Refining a nanobody against a Terriglobus metal-sulfur cluster assembly factor

An asparagine on a helix, hydrogen-bonded to the backbone of the nanobody's CDR3, was the most distinctive residue of this site. It belonged to the target, a metal-sulfur cluster assembly factor from Terriglobus.

Target sequence: MLSEAEVLEALRVCYDPELRVNIVDMGRVQSVHVAVDTEAPGNDRRVKVTVDLLPREEQQDAMLSALITNRLLGIYQISRTTVNLLEEPAWSPERMSDAARRELSKQRGLIQLGN

Starting nanobody: QVQLQESGGGLVQPGGSLRLSCAASGSLASVIASGWYRQAPGKQREPVAISIEGEAPKYAEPVKGRFTISRDNAQNKVYLQMNSLKPEDTAVYYCWLLERGSTTPSWGQGTQVTVSS

Folding the sequences together gives this model.
Amino acid sequence: MLSEAEVLEALRVCYDPELRVNIVDMGRVQSVHVAVDTEAPGNDRRVKVTVDLLPREEQQDAMLSALITNRLLGIYQISRTTVNLLEEPAWSPERMSDAARRELSKQRGLIQLGN
Amino acid sequence: QVQLQESGGGLVQPGGSLRLSCAASGSLASVIASGWYRQAPGKQREPVAISIEGEAPKYAEPVKGRFTISRDNAQNKVYLQMNSLKPEDTAVYYCWLLERGSTTPSWGQGTQVTVSS
């Protein structure tokens, strides 16, 4: 069965369009939940996936939700994807991994942290 | 990968209207999301409108009620109708499309909109 860690890894190709950092290292993904999709036709081996996304900005949140959905639709084991945009907490730069911070430092001048 | 070209920008007086067009090099049948961003001189690029398949369009607060996103699948075009234009709408406008299976949007080259009396 497809694992939550495997789904999270699959999301690392989804990039924030303004920061150009993947959404996992950015800390936008709060959690991933994977469960067997018992309502899928003809086979109980497919899974439904829920991605809990921390909010940042309404239109960007919608765009990232589309990117996440599009990425997971390409995984044949996944029969349903739900992106759950959380009401709180809002994303903050403190959630970025060390890798994401190094990537932003390399880009220098693309953003100002804390803006 | 779809190639995009914006058109329909120009100089317009405050209160006027423009219709931006985004021509795609291929079919829109595989496009699950589309939208418009804009960038004013000296500012960061900001979202304007987004259309996601199966959902109502969303708009940035400064343009709500004035701008409308739409698309024409037969002509492979996405549109941004801009009414009641204001000087603060002056920017380069970029369209983007996200195809099914892609993790990177395709972006256009931009079209200049200038609102000045």

That asparagine was N70. Nearby, target A62, M63, A66 and L67 formed a nonpolar patch covered by binder I50, I52, W96, L98 and P105, while target Q59 and P17 met the framework. Numbering runs sequentially along each chain, not by an antibody scheme. Nothing was measured: every structure was predicted, and every effect reflects a computed assessment of the modelled interface. Each step changed the best design so far, called the parent.

Step 1. I50V and K58R altered CDR2, where I50 had rested on target A62 and M63, and K58 on A62. Predicted binding was reduced, and the parent stayed. The variant could not be placed reliably, so its contacts were unknown. A shorter valine may have covered the patch less well, but the arginine could also have been responsible.

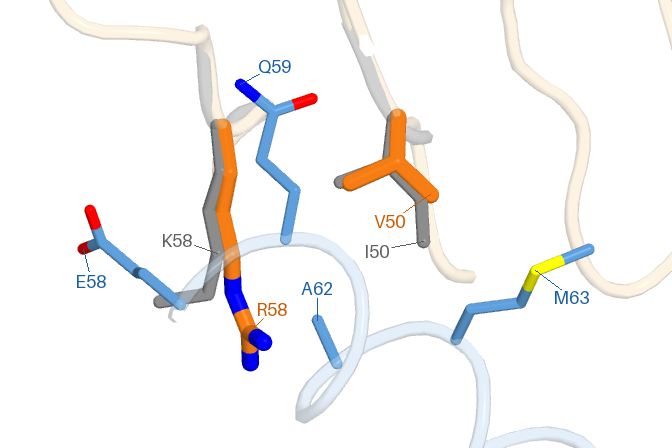
I50V and K58R overlaid on the parent's pose, with old side chains gray, new ones orange, and target E58, Q59, A62 and M63 blue. Only one of the repeated predictions is pictured each time, with dashes for its possible hydrogen bonds; the text counts only contacts that most of the models share.

Step 2. G101V and S102I replaced two small CDR3 residues whose backbones hydrogen-bonded to target N70. Predicted affinity increased, and both changes were carried forward. The bonds to N70 persisted, binder I50 gained a backbone hydrogen bond with target Q59, and binder T103 stopped leaning on target V13. Beta-branched residues restrict the backbone, so the pair may have steadied the loop around N70.

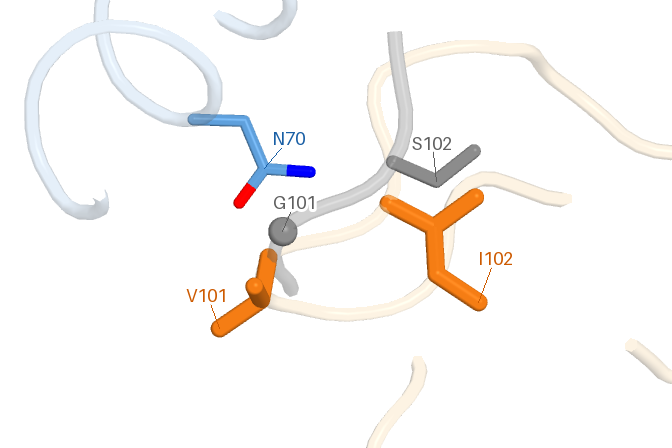
G101V and S102I beside target N70.

Step 3. I32L changed a CDR1 residue that only grazed target A66 and N70 in this parent. It was computed to be strongly unfavorable and was dropped. No dependable pose emerged. Such light contacts did not explain so large a loss, though isoleucine's shape may have supported the binder's own loops.

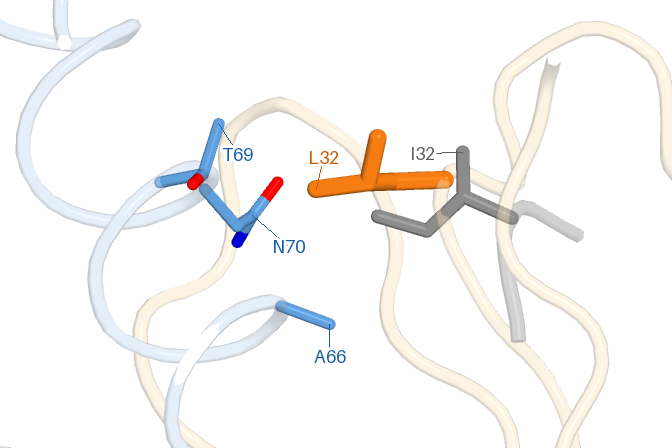
I32L with target A66, T69 and N70.

Step 4. L98I moved the branch point of a CDR3 side chain that lay against target A66 and L67. Predicted binding was greatly reduced, so leucine stayed. The variant's placement was uncertain. With size and hydrophobicity conserved, shape was the likely cause: a branch next to the backbone may have fitted poorly against the helix.

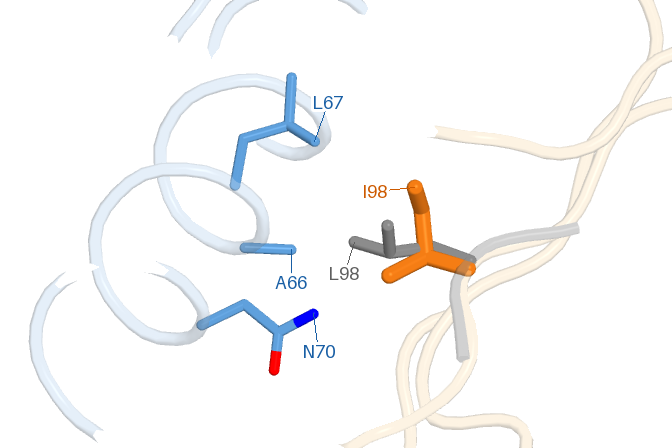
L98I superimposed on the parent's pose, with target A66, L67 and N70.

Step 5. V101G restored glycine where the backbone bonded to target N70, and P105A replaced a proline seated on target M63 and L67. Predicted affinity decreased, and neither was kept. G101 retained the hydrogen bond, while A105 only brushed M63. Lost nonpolar contact or a looser CDR3 could have accounted for this, and the two changes could not be separated.

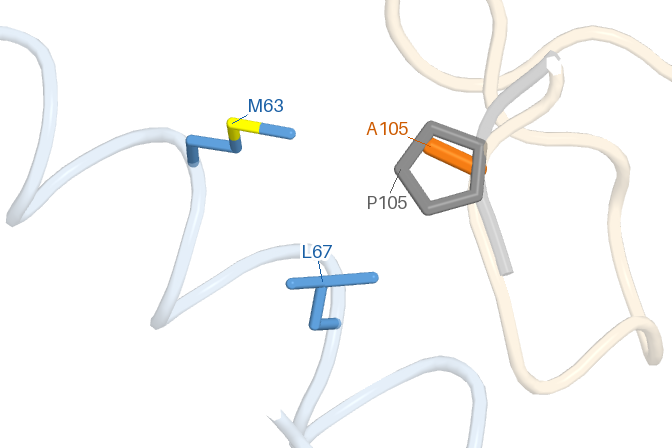
P105A near target M63 and L67.

Step 6. T103P changed the CDR3 residue lying against target R71. Predicted binding was improved, and this became the parent. Proline kept the R71 contact and binder L98 reached target N70. Binder Y37 moved from target E18 to M63, while binder P105 gave up its packing on M63. The ring probably favored a loop conformation suited to the helix.

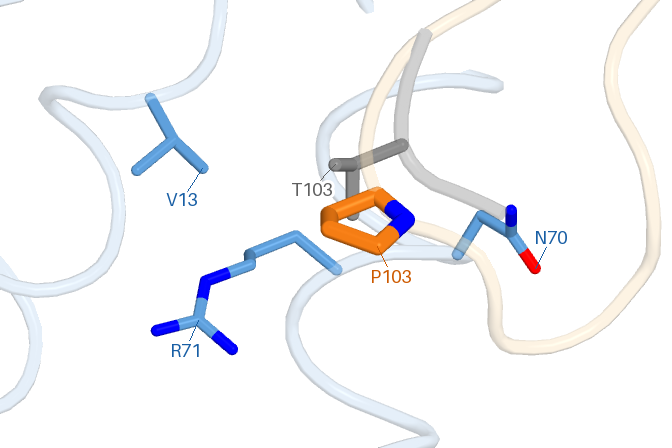
T103P with target V13, N70 and R71.

Step 7. A33I enlarged a CDR1 residue that skimmed target A66, and I52F enlarged a CDR2 residue resting on target A62. Together they were computed to be highly unfavorable, and the parent stood. The model found no convincing arrangement. Target alanines let a partner come close to the helix, so either larger side chain may have obstructed that approach.

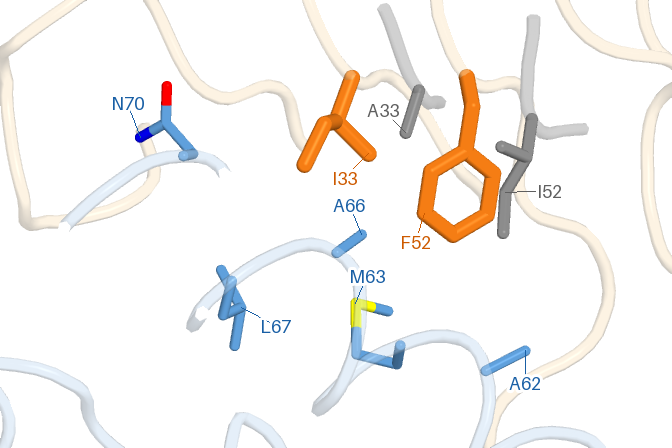
A33I and I52F with target A62, M63, A66, L67 and N70.

Step 8. I32V shortened a side chain now packed against target N70, and I102H changed a residue bonded to N70 through its backbone. The pair reduced predicted binding and was discarded. H102 preserved the bond, but V32 scarcely reached N70. Thinner packing at binder position 32 was a plausible cause, although a cost from histidine could not be excluded.

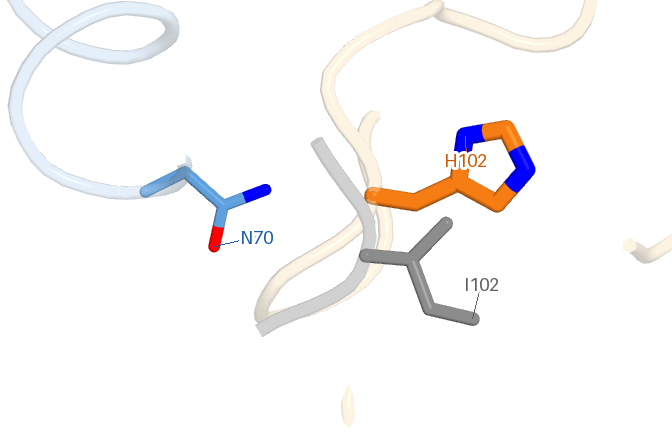
I102H next to target N70.

Step 9. Y59M replaced a binder tyrosine in marginal contact with target Q59, and P103F replaced the proline on target R71. Predicted affinity decreased sharply, and both were dropped. M59 made a backbone hydrogen bond with Q59, and F103 touched target V13 as well as R71. However, binder A49 lost its backbone bond to Q59, and binder K58 its packing on target A62. These losses, or removal of the proline's constraint, may have outweighed the new contacts.

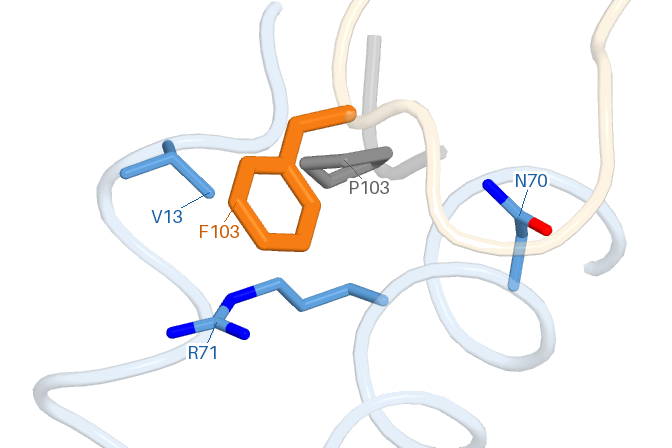
P103F among target V13, N70 and R71.

Step 10. I50Y put an aromatic ring where isoleucine had fitted against target Q59, A62 and M63. There was a large reduction in predicted binding, and isoleucine was retained. The complex could not be modelled with confidence. Tyrosine was probably too long and rigid for a position so close to the helix.

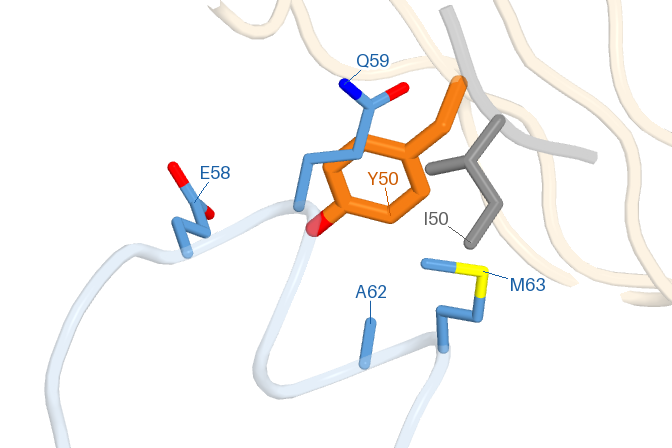
I50Y with target E58, Q59, A62 and M63.

Step 11. I50L changed the same residue on target Q59, A62 and M63, while L98Q replaced the leucine on target A66, L67 and N70. The combination was computed to be very unfavorable and was set aside. No trustworthy contacts could be read. A polar amide would be expected to suit the nonpolar patch poorly, and altered branching at binder position 50 may have added to the cost.

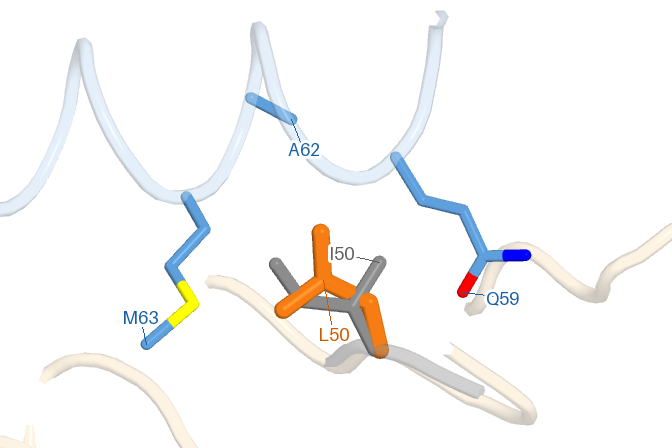
I50L laid over the parent's pose, with target Q59, A62 and M63.

Step 12. I102V trimmed a methyl group from a residue whose backbone bonded to target N70. Predicted binding was essentially unchanged, so the parent kept isoleucine. Valine made the same bond. The extra methyl apparently mattered little, as would fit a contact made through the main chain.

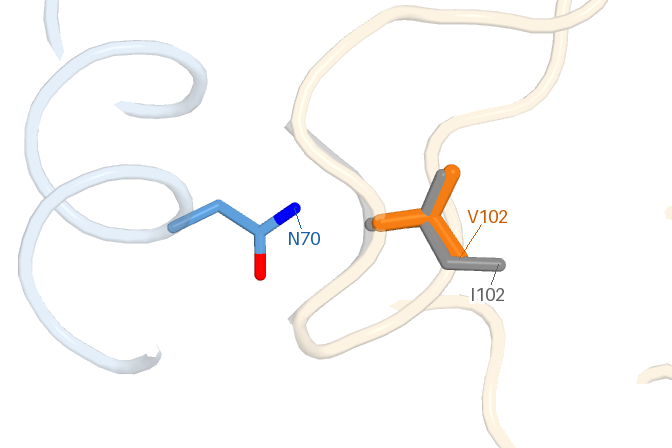
I102V alongside target N70.

Step 13. P103W put the largest side chain in place of the proline against target R71. Predicted affinity decreased steeply, and proline stayed. Tryptophan contacted target V13 and R71, but binder R45 lost its hydrogen bond to the backbone of target P17. As with phenylalanine, reaching V13 came with a loss elsewhere, suggesting that bulk here, or the absence of proline, disturbed how the nanobody sat.

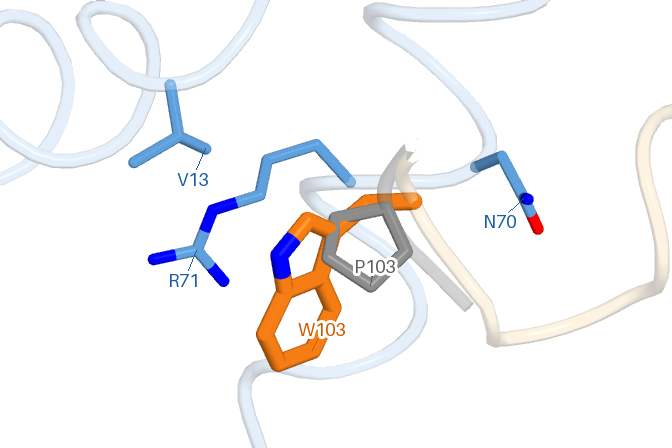
P103W with target V13, N70 and R71.

Step 14. I32M replaced the isoleucine against target N70, and L98N the leucine spanning target A66, L67 and N70. Predicted binding was severely reduced, and neither change survived. The binding mode was unresolved. Asparagine probably covered the nonpolar surface poorly, and flexible methionine may have lacked the shape needed in CDR1.

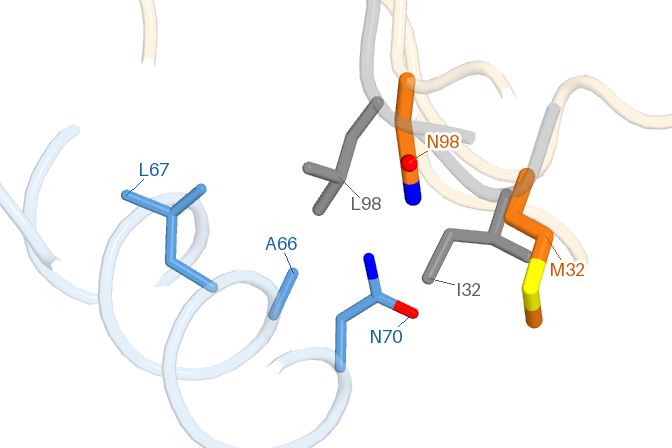
I32M and L98N placed on the parent's pose, with target A66, L67 and N70.

Step 15. I52V shortened the residue on target A62, and W96S removed the aromatic group lying on target M63. This pair was computed to be strongly unfavorable, leaving the parent in place. There was no reliable structure to inspect. Methionine packs well against aromatic rings, so a small polar serine may have left M63 uncovered.

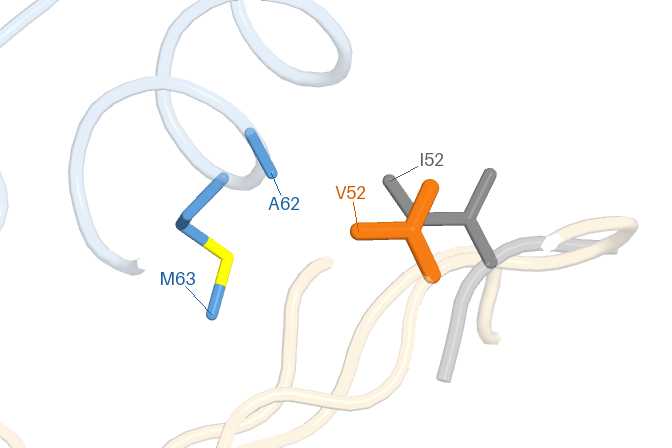
I52V near target A62 and M63.

Step 16. I52V, at the contact with target A62, was paired with P105V, where proline had rested on target L67. Predicted affinity decreased greatly, and the pair was rejected. The variant's position on the target remained doubtful. Both variants lacking P105 had fared worse, hinting that its ring helped shape CDR3, though neither tested it alone.

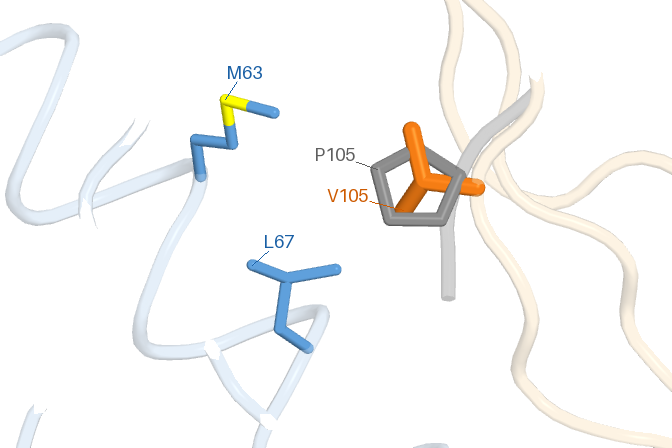
P105V overlaid on the parent's pose, with target M63 and L67.

Step 17. I52V was combined with W96F, changing the residues that met target A62 and M63, respectively. Predicted binding was improved, and both entered the parent. V52 and F96 kept those partners. Binder P47 gained contact with target Q60, and binder K58 and A60 with target Q59, while binder Y37 came off M63 and binder A49 lost its backbone bond to Q59. The smaller side chains may have let the nanobody settle closer around Q59. Valine's acceptance here also suggested that W96S and P105V had driven the losses in steps 15 and 16.

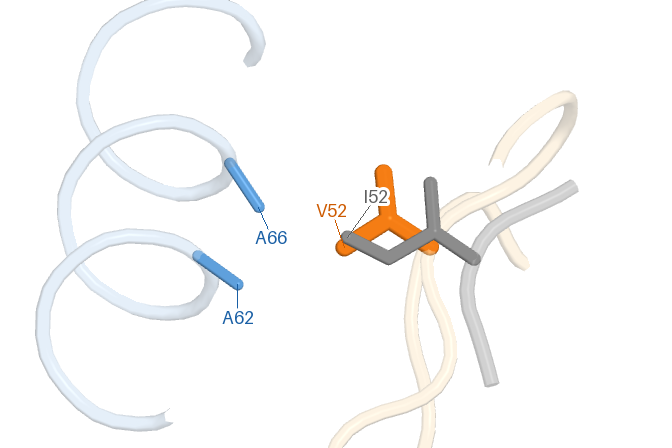
I52V with target A62 and A66.

Step 18. I50L replaced the isoleucine on target Q59, A62 and M63, and F96W restored tryptophan where phenylalanine lay on M63. Predicted binding was much reduced, and the parent was retained. The pose shifted: W96 still met M63, but L50 held only A62, and the packing newly gained by binder P47, K58 and A60 disappeared. Leucine's different branching, the larger ring, or both may have undone the closer fit.

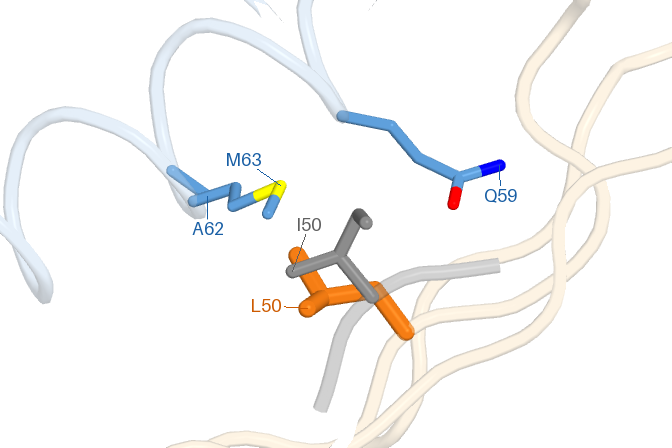
I50L beside target Q59, A62 and M63.

The best design was the one from step 17, carrying I52V, W96F, G101V, S102I and T103P. Its predicted binding was greatly improved over the start, and its interface was modelled with confidence.

Final nanobody: QVQLQESGGGLVQPGGSLRLSCAASGSLASVIASGWYRQAPGKQREPVAISVEGEAPKYAEPVKGRFTISRDNAQNKVYLQMNSLKPEDTAVYYCFLLERVIPTPSWGQGTQVTVSS

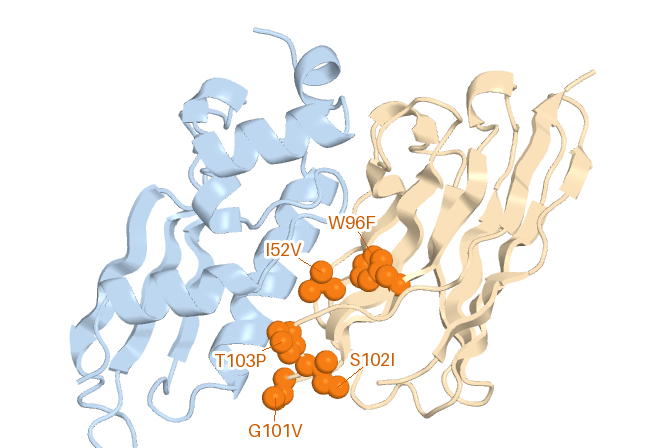
The whole final complex, with the target pale blue, the binder pale orange, and side chains that differ from the start as orange spheres.

For this target, the predictions favored closely fitted, medium-sized nonpolar side chains along the helix. Binder I50 covered target Q59, A62 and M63, and binder L98 covered target A66, L67 and N70. Binder V52 on A62 and F96 on M63 were favored as a pair, while binder I32 flanked N70. Exact shape seemed to matter, since exchanging leucine and isoleucine at binder position 32 or 98 was enough to reduce predicted binding greatly.

Around target N70, the predictions favored backbone hydrogen bonds from binder positions 99, 101 and 102, in a loop probably stiffened by beta-branched residues at 101 and 102 and prolines at 103 and 105. Valine and isoleucine served about equally at 102. The framework completed the modelled interface: binder Y37, R45 and W107 met target P17, binder P47 lay on target E18, Q59 and Q60, and binder K64 formed a salt bridge with target E58.

The predictions argued against aromatic residues at binder positions 50 and 103. On the weaker evidence of paired changes, they also disfavored polar residues at 96 or 98, added bulk at 33 and 52, and removal of the proline at 105.